# Nanobody substitutions against an anti-anti-sigma factor

The target is the anti-anti-sigma regulatory factor (antagonist of anti-sigma factor) from Oscillatoriales.

Target sequence: MTSSQAIRQPIVFQPQAGLDEATLSTIEQAVAQCDRGTLFAIDMSQVEMIDSPGLFTLVSALRTAREHGSRLAIYHLKSPVRVIFEITQLDRLFEIFDTQEAAIAAIAPELSSSNTNSDLAAA

Starting nanobody, numbered sequentially along the chain: EVQLVESGGGLVQPGRSLTLSCAASGFTVSDALPGWYRQAPGKQRELVAAIFLGLLLYADSVKGRFTISRDNAKNSIYLQMNSLRPEDTALYYCAADIPGWYGSYWGQGTQVTVSS

All structures and binding effects here are model predictions, so experiments might show something different.

## CDR2 near target T88 and F56

The predicted binding call for L55V in the nanobody is a loss against the starting design, our first reference. Binder L55, in CDR2, rests against the target's own L55 and its T88. Valine is also hydrophobic, but it is shorter and branches closer to the backbone, so it may not reach those partners. The variant has no reliable bound structure in which to check that idea, and leucine stays.

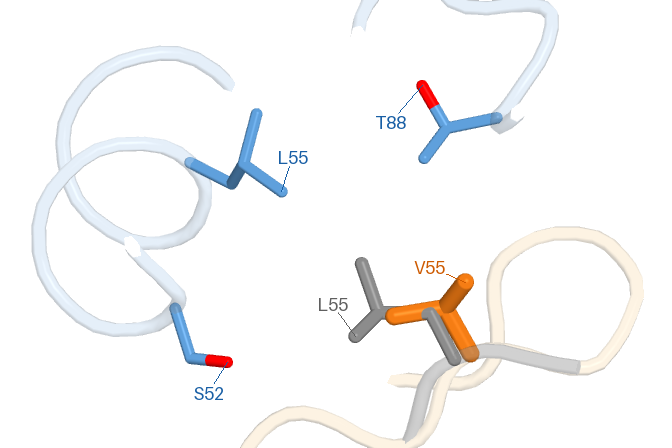
Binder substitution L55V, with the old side chain in gray, the new one in orange and target residues S52, L55 and T88 in blue. Only one of the repeated predictions is pictured each time, with dashes for its possible hydrogen bonds; the discussion ignores those that don't recur across predictions.

As a result of L55N, predicted affinity falls. Asparagine is close to leucine in size, but it offers a polar amide where leucine offered hydrocarbon to target L55 and T88. Its contacts are also uncertain. Together, the two steps suggest that this position needs both reach and nonpolar character, and the reference is unchanged.

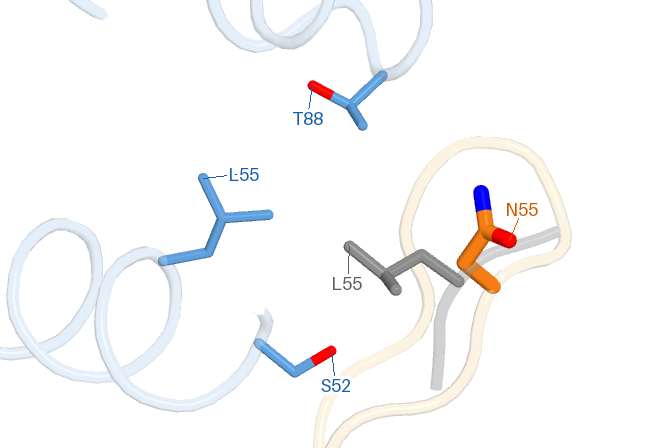
L55N laid onto the reference pose, with target S52, L55 and T88.

The modelled effect of A59Y is weaker engagement than the reference. The methyl group of binder A59 lies against target F56. Two aromatic rings can pack well together, but a rigid tyrosine may not fit the space here. With no dependable pose for the variant, that remains an inference. Alanine is kept.

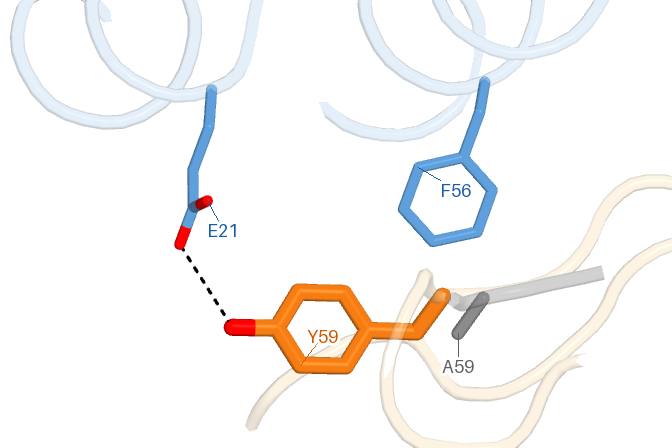
A59Y with target E21 and F56.

## CDR3 and CDR1 around target L93 and R63

Following I98V, predicted binding is reduced. Binder I98, in CDR3, only grazes target L93, and the valine variant cannot be placed with confidence. So slight a contact does not explain the loss, though the missing carbon might help support the loop. Isoleucine remains.

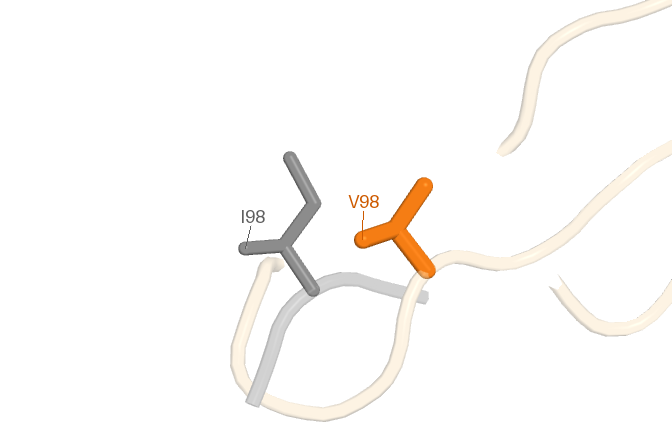
I98V in CDR3, with no target residue near enough to draw.

For D31T, the computed call is a loss. Binder D31, in CDR1, makes no consistent contact with the target, and the variant's pose is uncertain. The substitution removes a negative charge and adds a branch next to the backbone, but the contacts cannot say whether either matters. The starting design is still the reference.

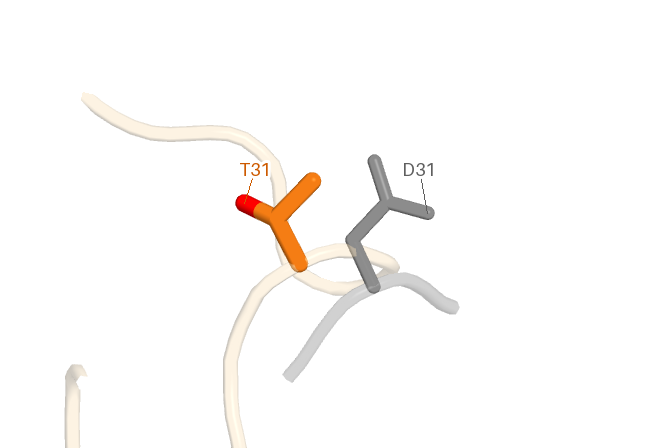
D31T in CDR1, with no target residue in drawing range.

As a result of P99V, the nanobody gains predicted affinity. Binder P99 lies against target R92, whereas the new valine meets target L93. Valine is a natural hydrophobic partner for leucine, and removing the proline ring frees the backbone, so either effect could help CDR3 settle. This variant becomes the reference.

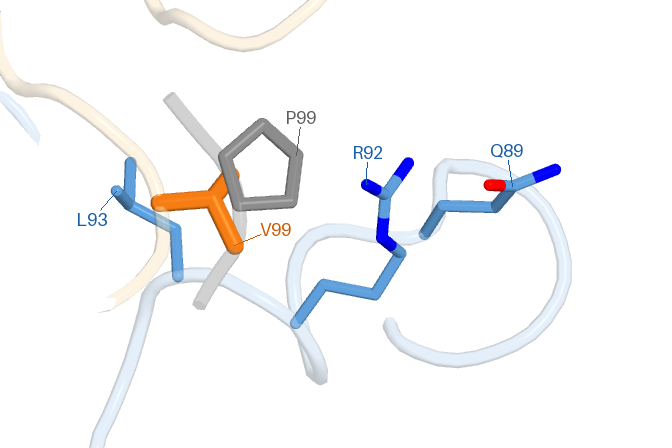
P99V with target Q89, R92 and L93.

The predicted effect of S104T is far weaker engagement. In the new reference, binder S104 lightly brushes target R63, R66 and E67, while the threonine variant has no trustworthy pose. Threonine keeps the hydroxyl and adds a methyl near the backbone, which may crowd its neighbours or alter the loop's shape. The light contacts alone do not account for so large a drop. Serine is retained.

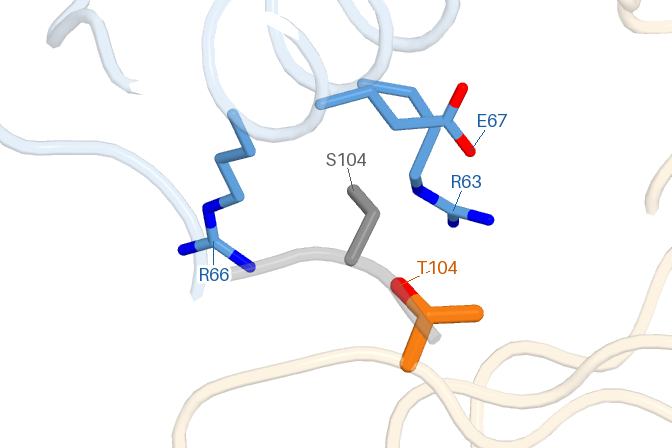
S104T with target R63, R66 and E67.

Following L33D, modelled binding is sharply reduced. Binder L33 nestles against target V59 and L93, and its backbone forms a hydrogen bond with target R63. No convincing pose emerges with aspartate. The likely problem is that a short, charged group loses the hydrophobic packing and is costly to strip of water, even with an arginine nearby. The reference keeps leucine.

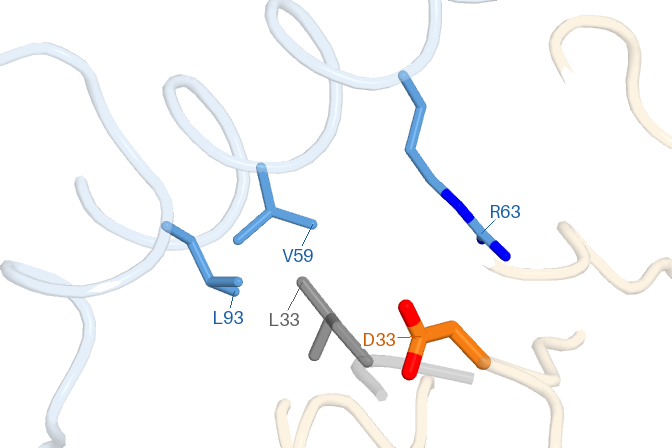
L33D with target V59, R63 and L93.

The predicted binding call for W101E is a gain. Binder W101 only skims target R66, while E101 makes a backbone hydrogen bond with it. Glutamate's negative charge may suit this arginine-rich surface, although no salt bridge from it is seen. Shedding a large ring that does little at the interface could also help. W101E joins P99V in the reference.

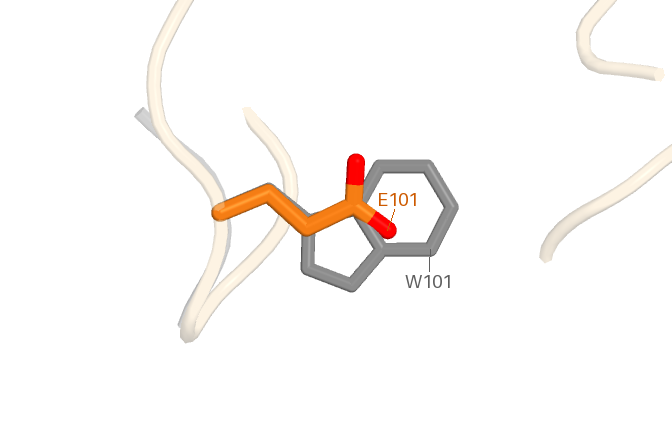
W101E in CDR3, with no target residue drawn.

## CDR2 and CDR1 beside the hydrophobic patch

As a result of Y58D, predicted affinity drops steeply. Both the old tyrosine and the new aspartate make only glancing contact with target F56. Elsewhere, binder Y37 and S104 gain hydrogen bonds to target R63, while binder W106 loses its packing against target E67. These shifts do not clearly explain the size of the loss. Tyrosine may brace CDR2, or a charge may be unwelcome beside a hydrophobic surface. The substitution is dropped.

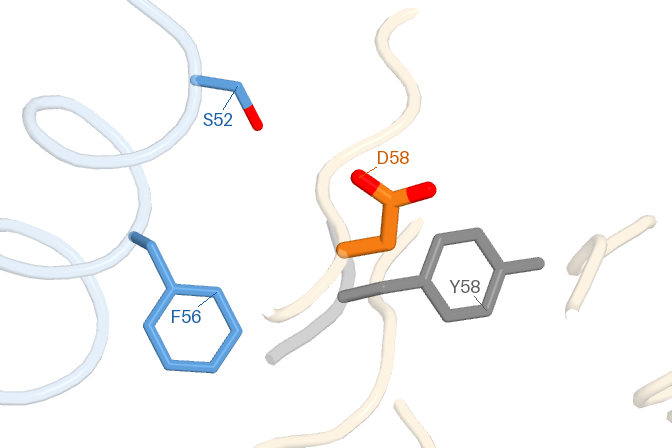
Y58D with target S52 and F56.

The computed effect of P34M is improved engagement. Neither proline nor methionine at this binder position holds a steady contact with the target, so the benefit is probably indirect. Binder Y37 gains a hydrogen bond to target R63 and binder W106 gains one to target E67, while the backbone bond from binder L33 to target R63 disappears.

This position usually points into a nanobody's core, where methionine could fill space and restore the backbone NH that proline lacks. The reference now carries P34M/P99V/W101E.

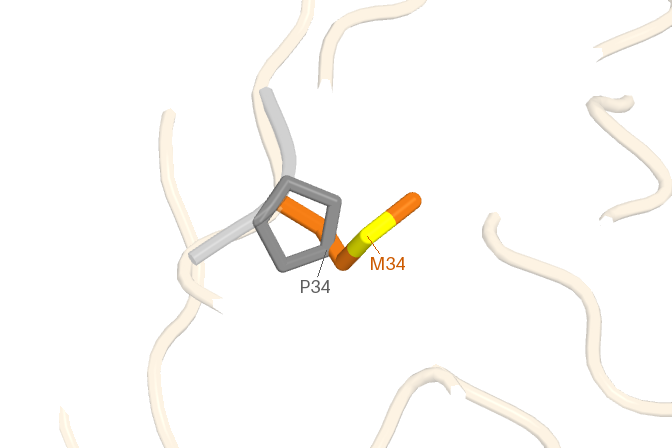
P34M in CDR1, with no target residue close enough to show.

Following F52Q, predicted binding is greatly reduced. The ring of binder F52 presses against target Q89 and L90. Glutamine trades that packing for a hydrogen bond to the backbone of target T88, and binder E101 loses its backbone bond to target R66. The new polar contact appears to be poor compensation for a broad nonpolar face, so phenylalanine stays.

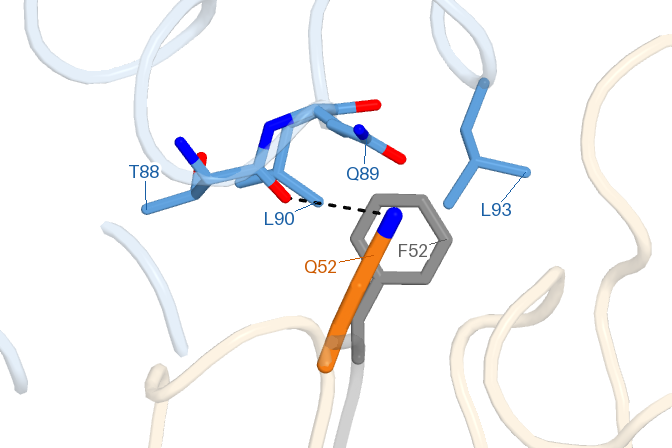
F52Q with target T88, Q89, L90 and L93.

## CDR3 at target R63 and R66

For S104P, the predicted call is essentially no change. Binder S104 makes only faint contact with target R63 and R66, whereas proline packs against both. Binder A96 and Y105 gain backbone hydrogen bonds to target R63, but the bonds from binder Y37 to target R63 and from binder E101 to target R66 are lost.

The gains and losses may simply cancel. Since proline is tolerated and threonine is not, shape seems to matter more here than the hydroxyl. The reference keeps serine.

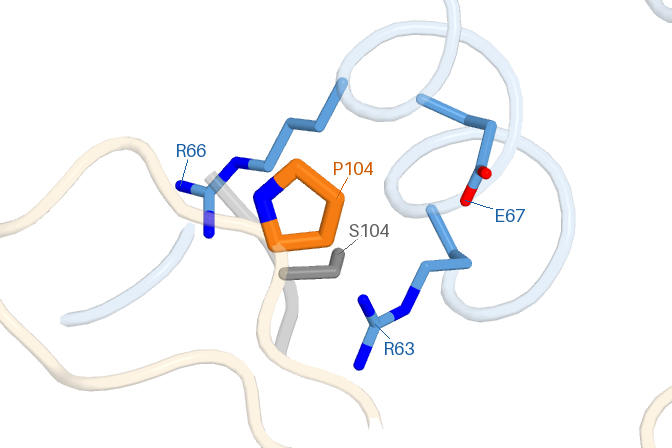
S104P with target R63, R66 and E67.

## CDR2 along target F56 and V59

As a result of A59L, modelled affinity stays about the same. Leucine lies against target F56 just as alanine does, and binder Y37 loses its hydrogen bond to target R63. The position evidently has room for more than a methyl group. The earlier loss with tyrosine may therefore reflect its rigid ring or its hydroxyl, although that step used a different reference. A59L is not carried forward.

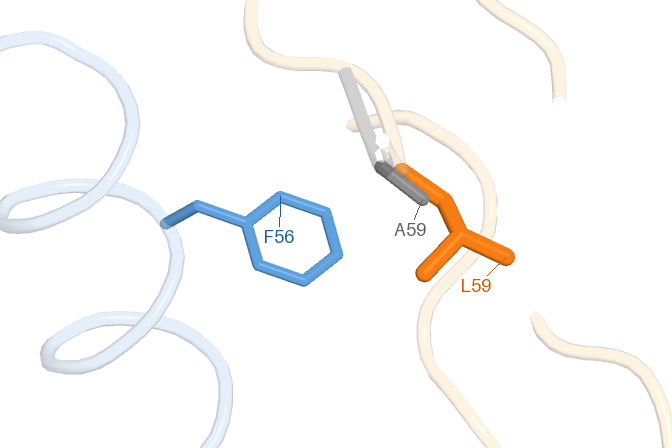
A59L with target F56.

The predicted effect of A50W is much weaker engagement. Binder A50 hardly reaches target V59, while tryptophan packs against it, and binder L33 regains its backbone hydrogen bond to target R63. However, binder L55 loses contact with target L55, and binder L57 with target V59. The bulky indole probably makes its own contact by wedging those leucines away. Alanine remains in place.

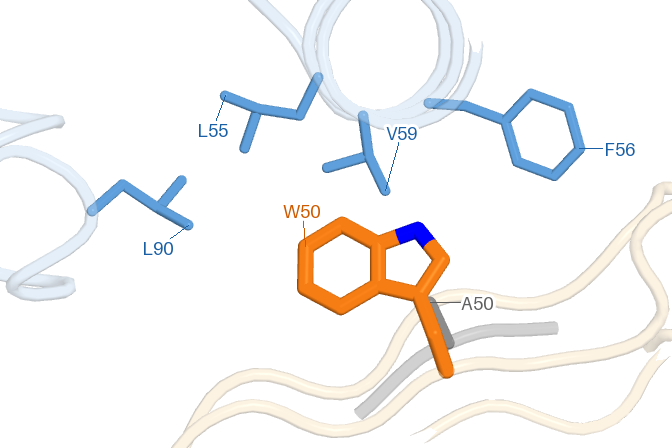
A50W with target L55, F56, V59 and L90.

Following L57F, computed binding is reduced. Binder L57 spans target S52, L55, F56 and V59, and phenylalanine keeps all of these except S52. The disturbance also spreads: binder L47 parts from target V59, binder L55 parts from target L55, and binder W106 loses its hydrogen bond to target E67. A flat ring seems to fit this helix less well than a branched leucine, which is kept.

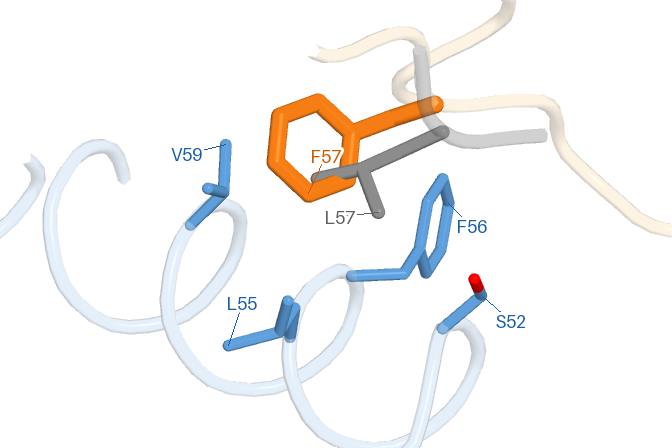
L57F with target S52, L55, F56 and V59.

## The whole interface

The best design of the series carries P34M/P99V/W101E. It is predicted to bind far better than the starting nanobody, and its interface is modelled with confidence.

Final sequence: EVQLVESGGGLVQPGRSLTLSCAASGFTVSDALMGWYRQAPGKQRELVAAIFLGLLLYADSVKGRFTISRDNAKNSIYLQMNSLRPEDTALYYCAADIVGEYGSYWGQGTQVTVSS

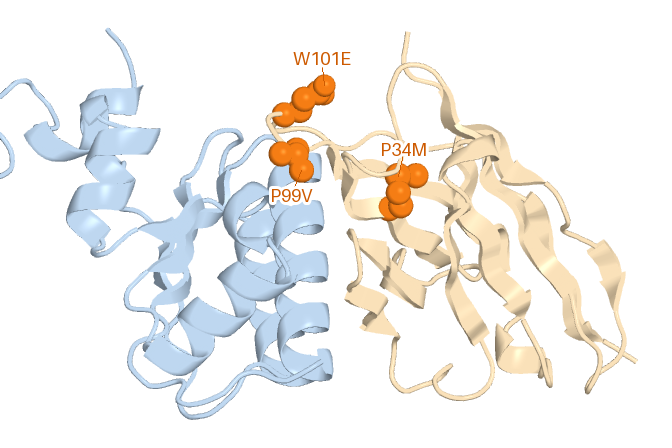
The final complex, with the target in pale blue, the binder in pale orange and the side chains changed by P34M/P99V/W101E as orange spheres.

The predictions favor a binder that covers the target's hydrophobic patch with closely fitted nonpolar side chains. Binder L33, L47, L55 and L57 share a surface that includes target L55, F56, V59, L90 and L93, while binder F52 lays its ring against target Q89 and L90. Leucine is preferred to every alternative tried at binder positions 33, 55 and 57. Position 59 accepts alanine or leucine, and position 50 does much better with alanine than with tryptophan.

On the charged stretch beside that patch, they favor complementary charges and hydrogen bonds. Binder D97 forms a salt bridge with target R66, and binder R45 with target E67. Binder Y37 and W106 hydrogen-bond to target R63 and E67 respectively, and binder Y102 rests on target R71 and E95. None of those binder positions was varied, so their roles come from the structure alone. The steps do support glutamate at 101 and valine at 99, which lies against target R92 in the final complex.

Binder positions with little or no contact matter too: the predictions favor methionine at 34, serine or proline at 104, and keeping D31, Y58 and I98. They argue against polar or charged replacements in the hydrophobic patch and against large rings at 50, 57 or 59. An added hydrogen bond is unlikely to help if it costs the packing around it.